# Editing an antibody Fv against a LuxR-type HTH protein

The target was an HTH luxR-type domain-containing protein from Paracoccaceae.

Target sequence: MTALPPNAFTAHGSMGLHVMAAMAHFGTSRLSEREAEVAQLILQGHSSKVIARMLGNSPETVKVFRKRIHTKLGLATSAELFSLFLAALCAAPHGSTDDPLIHLN

Starting Fv, with heavy (HC) and light (LC) chains each numbered sequentially: VH: QVQLLESGAVLARPGTSVKISCKASGFPNPDAFTHWVKQRPGQGLEWIGGNYQFLGKTMYDPKFQGRVTITADTSTSTVFMELSSLRSEDTAVYYCARSEGDFELYWGQGTLVTVSS VL: DIQMTQSPSSLSASVGDRVTITCKASQDIINALSWYQQKPEKAPKSLIYYANKLVDGVPSRFSGSGSGTDYTLTISSLQPEDFATYYCLQNLERPVTFGGGTKVEIK

In silico complex, binder last:
């Protein structure tokens, strides 16, 4: 097994950089600022309790944001949020700095 | 025993800057959101902004955007607020307040900043 | 920005009285409201969070109620140590905003 050529990542961009850019902007086209913050932290695997501490809210308020996220994005389960992110990531051009959701038309 | 300790009172001239510290000790969770709140003499409370340093998230009320900088030093558990281009209306007590658990804010003792000509 | 209108701005009451303070939000804040007590030259102290949940160690004479845009802090039987200024705060949307305060004075 050979290491990737130096130019393979340059020609297609870094997967890690692509994921970080997509995560940083995820949901900003369809959700409120607060809802997008919560959605991004859910995707990073944080619980409602931990998100509440990070954002300075009660866990009950974070659960309100979770419910709004599911409603606005048409999600039935938390697993669907991860699936939606992955689909948006695959659709987004490398190097884009927009919400990857806009590319799922 | 949880405690937020703010730096001491400051007397400043107009047009200068002040930097206030807020040191956390005794908190079981090292990563929590910190608010900064202004209270002019005899007046109510006004939110300045806040930050969560582990994610690099800092936010400001638009009224303070451009004059306030909130930073942190995780190695000393200290959050800082710097206010530049001081004016007489910046004379106030400045509180830091930190979320702990899911339902409480713990408040620092307040830092009096006096801006005098 | 969500505006918080707190009333009354001040009131006088006797020890033992039932005291009611209200906050009205300019839009639905979905119980993302807290109540604070501040005595002169002291930092605020947490009383109530999420509209109606009592902070540990706060006396049970304090209670919160309401929903949507209308919220109430009640002191069921006022004590001498309860005379202070009370503030509500919403943290559903940024910027975080406070009510104007209610000064509770002994008659």

All structures and binding changes here are computational predictions, not measurements.

## Step 1: HC G101E

HC G101, in CDR-H3, made no consistent contact with the target. For this binder, a glutamate there was predicted to be about neutral, so the starting design remained the parent, the best design so far and the base for the next edit.

The glutamate lay against target K49 and formed a salt bridge with it. The cost of pulling both charges out of water may have cancelled the gain.

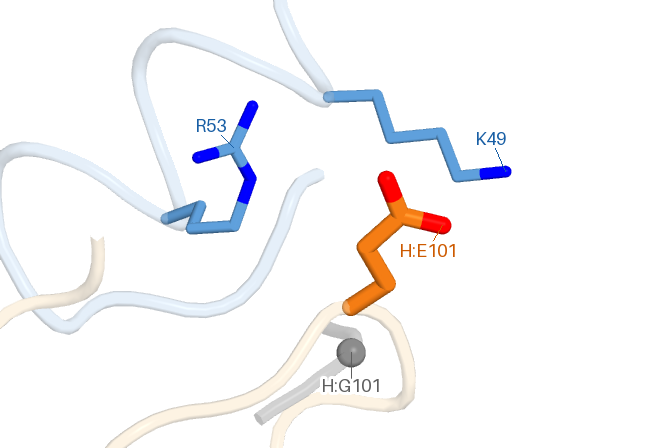
HC G101E near target K49 and R53, with the old side chain in gray, the new one in orange and target residues in blue. The close-ups each come from a single predicted structure, whose polar contacts are dashed; only those that persist from model to model count as bonds in the text.

## Step 2: HC F33W+L55M

HC F33, in CDR-H1, rested against target M54, L55 and G56 and shared a backbone-to-backbone hydrogen bond with target R53. HC L55, in CDR-H2, touched target L41. Predicted engagement fell far below the parent's, and the pair was dropped.

The variant could not be placed reliably on the target. Tryptophan may have been too bulky so near the target backbone, though the more flexible methionine could also have contributed.

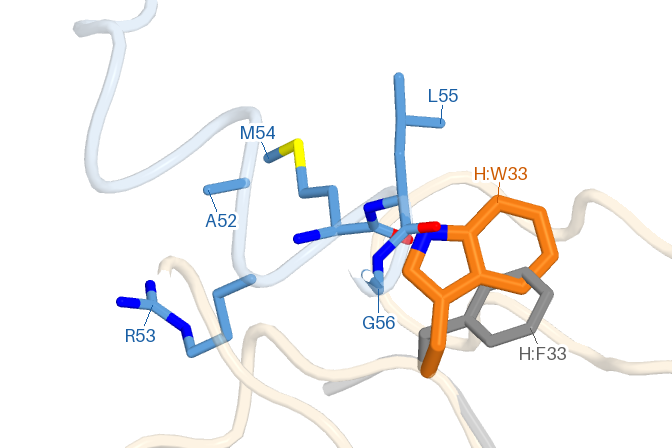
HC F33W, overlaid on the parent's pose, with target R53, M54, L55 and G56.

## Step 3: LC I30K+A32S+L92W

In CDR-L1, LC I30 touched target V64 and LC A32 grazed target T61. In CDR-L3, LC L92 leaned on target F65 and hydrogen-bonded through its backbone to target R34. When these edits were introduced, predicted binding improved, and the variant became the parent.

LC W92 kept the backbone bond and spread across target T61, V64, F65 and R68, while LC S32 added a hydrogen bond to target T61. LC K30 still touched target V64 but brought its positive charge near target R68, and LC K53 lost a salt bridge to target E60. Broader coverage of this helix and the new hydrogen bond plausibly outweighed those costs, although no edit was tested alone.

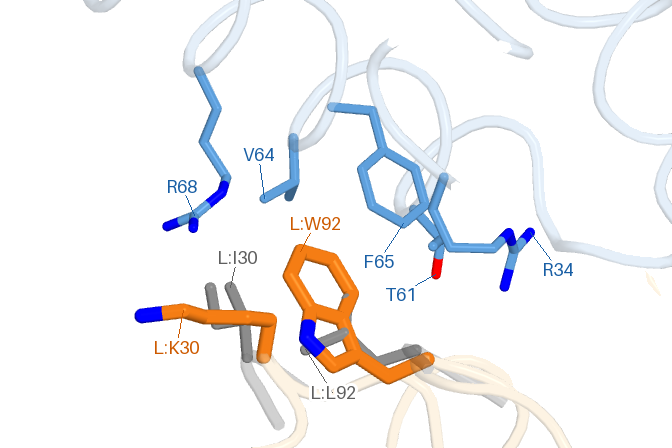
LC L92W and I30K with target R34, T61, V64, F65 and R68.

## Step 4: HC G101D + LC W92L

HC G101 only brushed target R53, whereas LC W92 covered the helix face from target T61 to R68. The combination was predicted to make a worse binder and was set aside.

HC D101 touched target K49 and formed a salt bridge with target R53. Further bridges joined LC K53 to target E60 and LC E93 to target R68, but the restored leucine's packing shrank to target F65. The added charge pairs apparently could not replace the broad aromatic contact, though the aspartate may have carried its own cost.

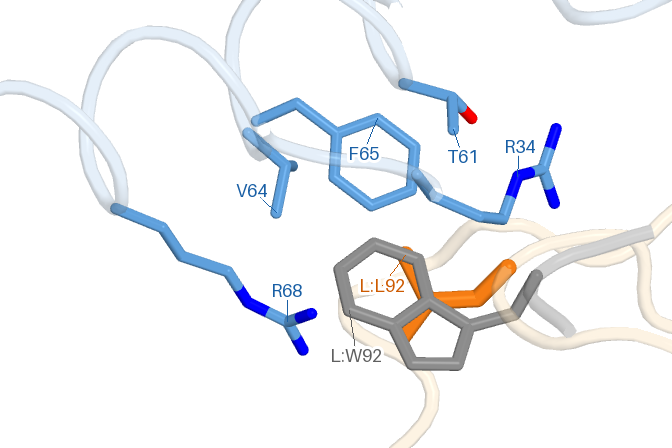
LC W92L with target R34, T61, V64, F65 and R68.

## Step 5: HC N29Q + LC R94Q

HC N29, in CDR-H1, sat against target R53. LC R94, in CDR-L3, formed a salt bridge with target E37 and touched the like-charged target R34. The two glutamines greatly weakened modelled binding, and neither was kept.

No dependable binding pose emerged. Glutamine would remove the repulsion from target R34 but also the bridge to target E37, which may have mattered more. The longer side chain at HC 29 was another possible cause.

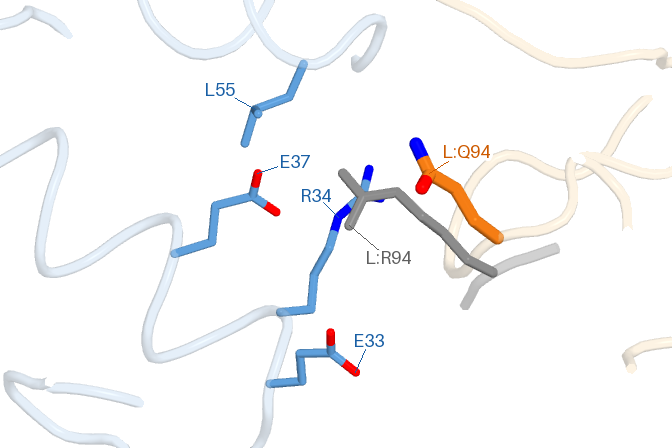
LC R94Q with target E33, R34, E37 and L55.

## Step 6: HC F33L + LC V96L

HC F33 lay along target R53 to G56, where a helix gives way to a loop. LC V96, in CDR-L3, had no lasting target contact. Computed binding with both leucines was better than the parent's, so this variant took its place.

HC L33 packed against target L55, without the earlier backbone bond, and LC L96 still made no lasting contact. HC L55 gained contact with target L55, and LC R94 bridged to target E33 while no longer resting on target R34. HC A32 lost contact with target R53. A smaller residue at HC 33 may have let the loops settle differently, but LC L96 could equally have acted from within the Fv.

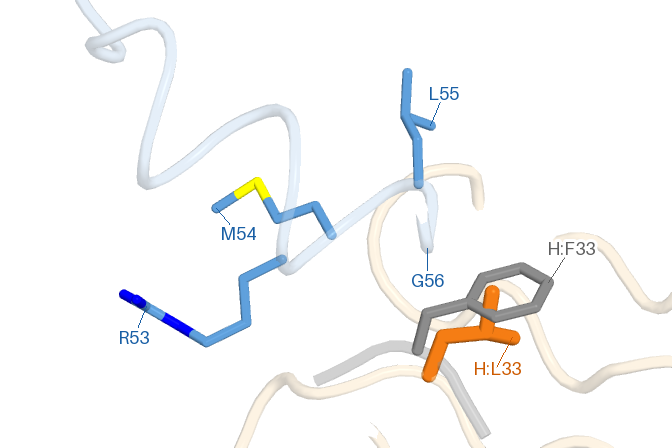
HC F33L with target R53, M54, L55 and G56.

## Step 7: HC F54L + LC Y50V

HC F54, in CDR-H2, nestled against target L41, H46 and M54, while LC Y50, in CDR-L2, touched target E60. For this binder, replacing both rings was predicted to hinder binding severely, and the parent stayed.

The variant's position on the target was uncertain. The smaller side chains probably left too little surface in contact, though either edit could have been chiefly responsible.

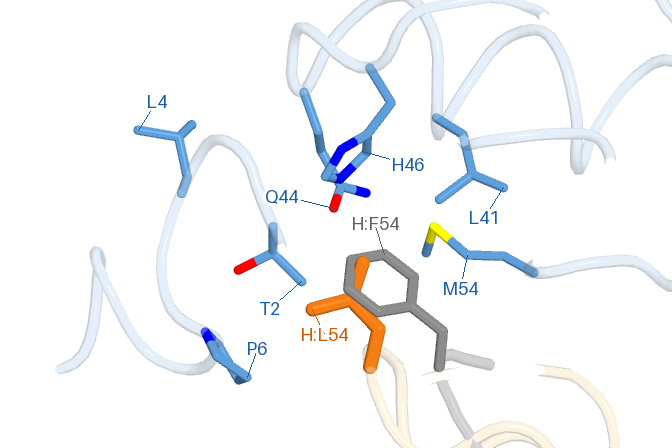
HC F54L with nearby target residues, including L41, Q44, H46 and M54.

## Step 8: LC S32R

LC S32 was hydrogen-bonded to target T61. With arginine there, predicted engagement was sharply reduced relative to the parent, and the edit was discarded.

There was no trustworthy pose to inspect, but this edit stood alone. Alanine and serine had both been accommodated, suggesting that the space facing target T61 was too tight for a long, charged side chain.

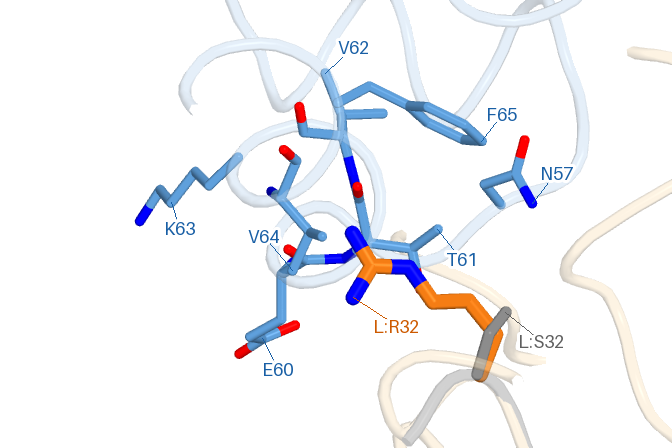
LC S32R, overlaid on the parent's pose, with target N57, E60, T61 and V64.

## Step 9: HC T34I

HC T34, in CDR-H1, had no regular contact with the target. When isoleucine was introduced, modelled binding improved, and the edit was carried forward.

HC I34 did not engage the target either. Elsewhere, HC F54 gained contact with target R53, and LC R94 lost its bridge to target E33. These shifts do not clearly explain the gain; the more hydrophobic side chain may have supported the binding loops from behind.

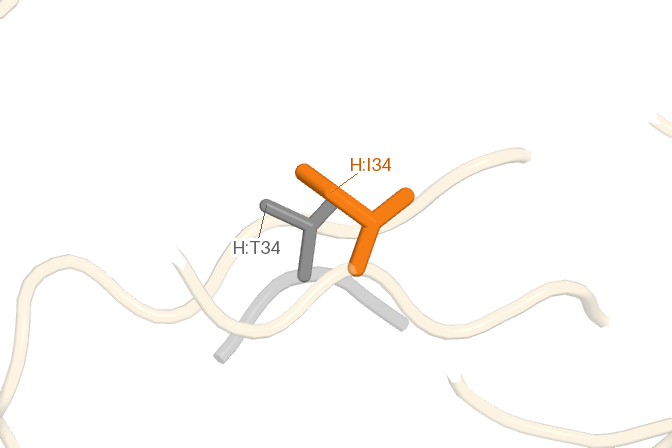
HC T34I, with no target residue close enough to be drawn.

## Step 10: HC F103L

HC F103, in CDR-H3, rested on S58 in the target's loop. Leucine came out as a probably neutral change in the prediction, and the parent was retained.

HC L103 no longer held on to the target, which suggests that the ring's contact with this small polar residue had contributed little.

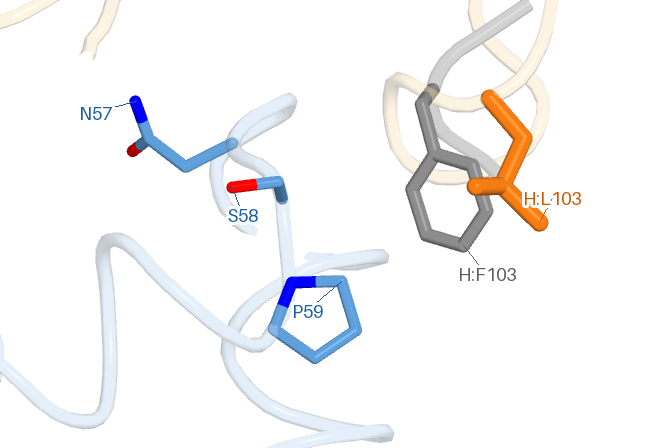
HC F103L with target N57, S58 and P59.

## Step 11: HC L33R+S99F+E100R

HC L33 by now only skimmed target M54, L55 and G56. In CDR-H3, HC S99 grazed target R53 and G56, and HC E100 formed a salt bridge with target R53. Together the edits weakened predicted binding drastically and were rejected.

No convincing complex was found. Reversing the charge at HC 100 probably turned attraction to target R53 into repulsion, and the other two large side chains may have crowded the target loop. Their effects could not be separated.

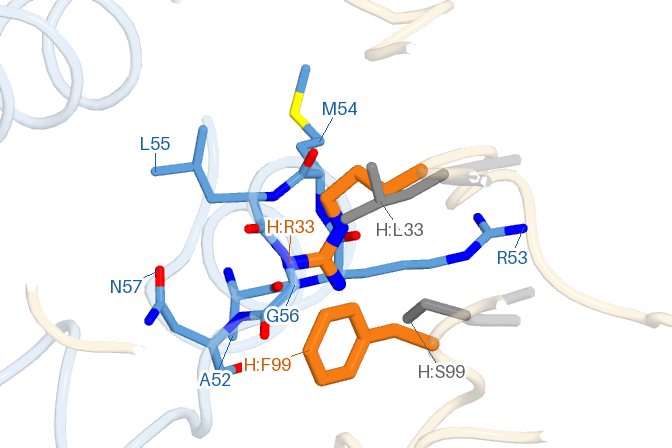
HC L33R and S99F, overlaid on the parent's pose, with target A52 through N57.

## Step 12: HC E100K+G101S + LC Y49W

HC E100 paired with target R53, which HC G101 touched lightly. LC Y49, a framework residue, lay against target S58. Expected binding after these edits was worse than the parent's, so none was kept.

LC W49 reached both target S58 and E60, but neither HC K100 nor HC S101 maintained a contact. Losing the salt bridge is a likely explanation, consistent with step 11, although the charge reversal was never tested alone.

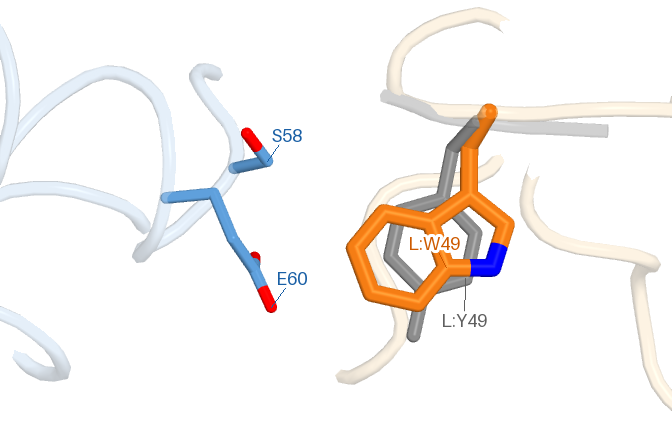
LC Y49W with target S58 and E60.

## Step 13: HC D31K

HC D31, in CDR-H1, had formed a salt bridge with target R53 in the starting design but hardly reached it in the current parent. For this binder, lysine was computed to be about neutral and was not adopted.

HC K31 made no persistent contact. This charge reversal was probably tolerated because the position had become peripheral, with HC E100 now partnering target R53.

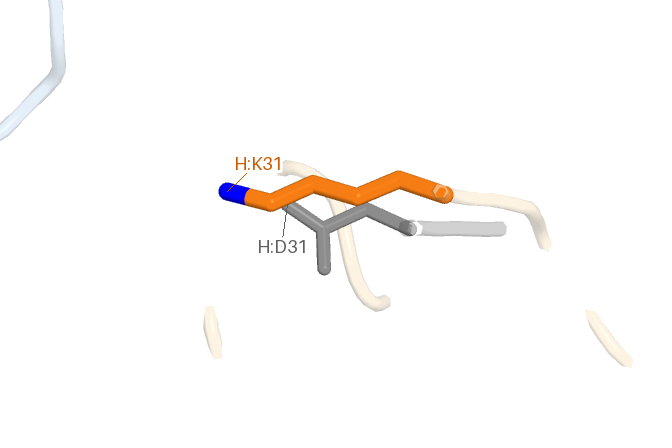
HC D31K, with no target residue near enough to appear.

## Step 14: HC N29S+G101D + LC W92L

HC N29 pressed against target R53, HC G101 brushed it, and LC W92 spanned target T61, V64, F65 and R68. Predicted engagement dropped far below the parent's, and the variant was abandoned.

HC S29 and D101 only grazed target R53, and LC L92 kept just its backbone bond to target R34 and its packing with target F65. LC K53 stopped packing against target E60, while LC Y50 reached target S58 and LC R94 bridged to target E33. The loss exceeded that in step 4, perhaps because the grip on target R53 also loosened, though the parents differed too.

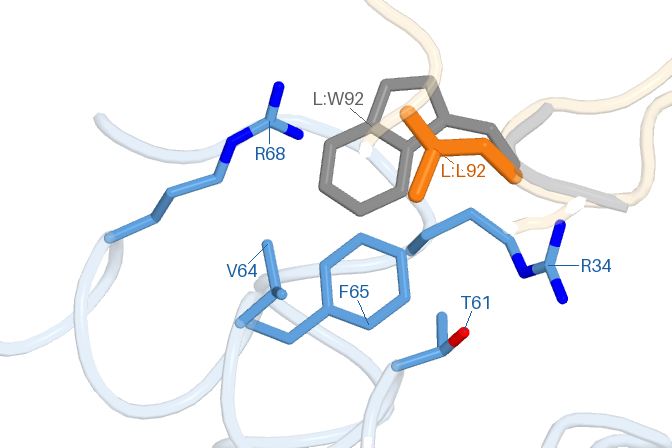
LC W92L beside target R34, T61, V64, F65 and R68.

## Step 15: HC L55I

HC L55 sat on the hydrophobic patch formed by target L41 and L55. When isoleucine was introduced, predicted binding was essentially unchanged, and the parent stood.

HC I55 touched the same residues, suggesting that the patch accepted either branching pattern in a nonpolar side chain of this size.

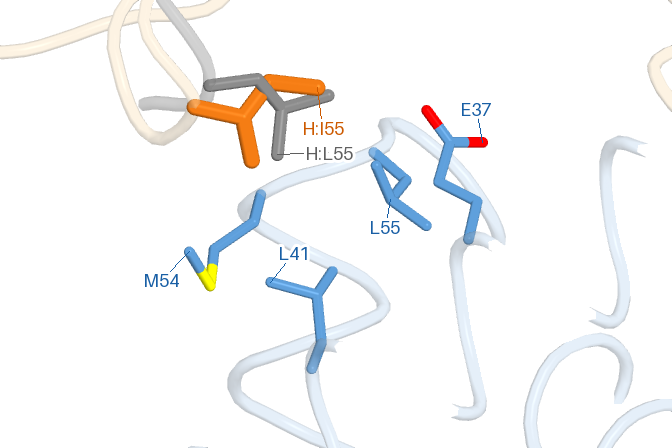
HC L55I with target E37, L41, M54 and L55.

## The resulting design: HC F33L+T34I + LC I30K+A32S+L92W+V96L

The best design combined the edits from steps 3, 6 and 9. It was predicted to bind far better than the starting Fv, with moderate confidence in the modelled interface.

Final sequence: VH: QVQLLESGAVLARPGTSVKISCKASGFPNPDALIHWVKQRPGQGLEWIGGNYQFLGKTMYDPKFQGRVTITADTSTSTVFMELSSLRSEDTAVYYCARSEGDFELYWGQGTLVTVSS VL: DIQMTQSPSSLSASVGDRVTITCKASQDIKNSLSWYQQKPEKAPKSLIYYANKLVDGVPSRFSGSGSGTDYTLTISSLQPEDFATYYCLQNWERPLTFGGGTKVEIK

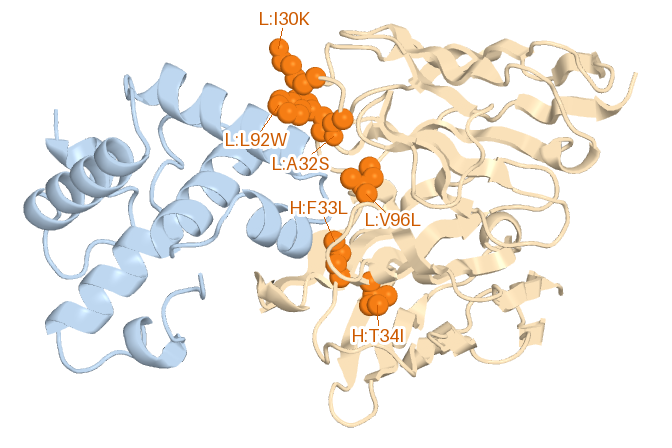
The whole final complex, with the target in pale blue, the binder in pale orange and side chains that differ from the start as orange spheres.

## What this target wants from a binder

On the target helix from T61 to R68, the predictions favored designs with a broad tryptophan at LC 92 and a small hydrogen-bonding serine at LC 32. Around target L41, M54 and L55, they favored hydrophobic cover from CDR-H2, with aromatics at HC 52 and 54 and leucine or isoleucine at HC 55. Isoleucine at HC 34 helped without touching the target, and leucines at HC 33 and LC 96 helped as a pair.

The favored design also matched HC E100 with target R53 and LC R94 with target E37, and kept HC N29 against target R53 and LC Y50 against target E60. These look worth preserving, although each was changed only alongside other edits.

The predictions argue against arginine at LC 32 and, less directly, against very bulky residues at HC 33, positive charge at HC 100, or removing the HC 54 and LC 50 rings together. Adding a salt bridge from HC 101 brought no predicted gain.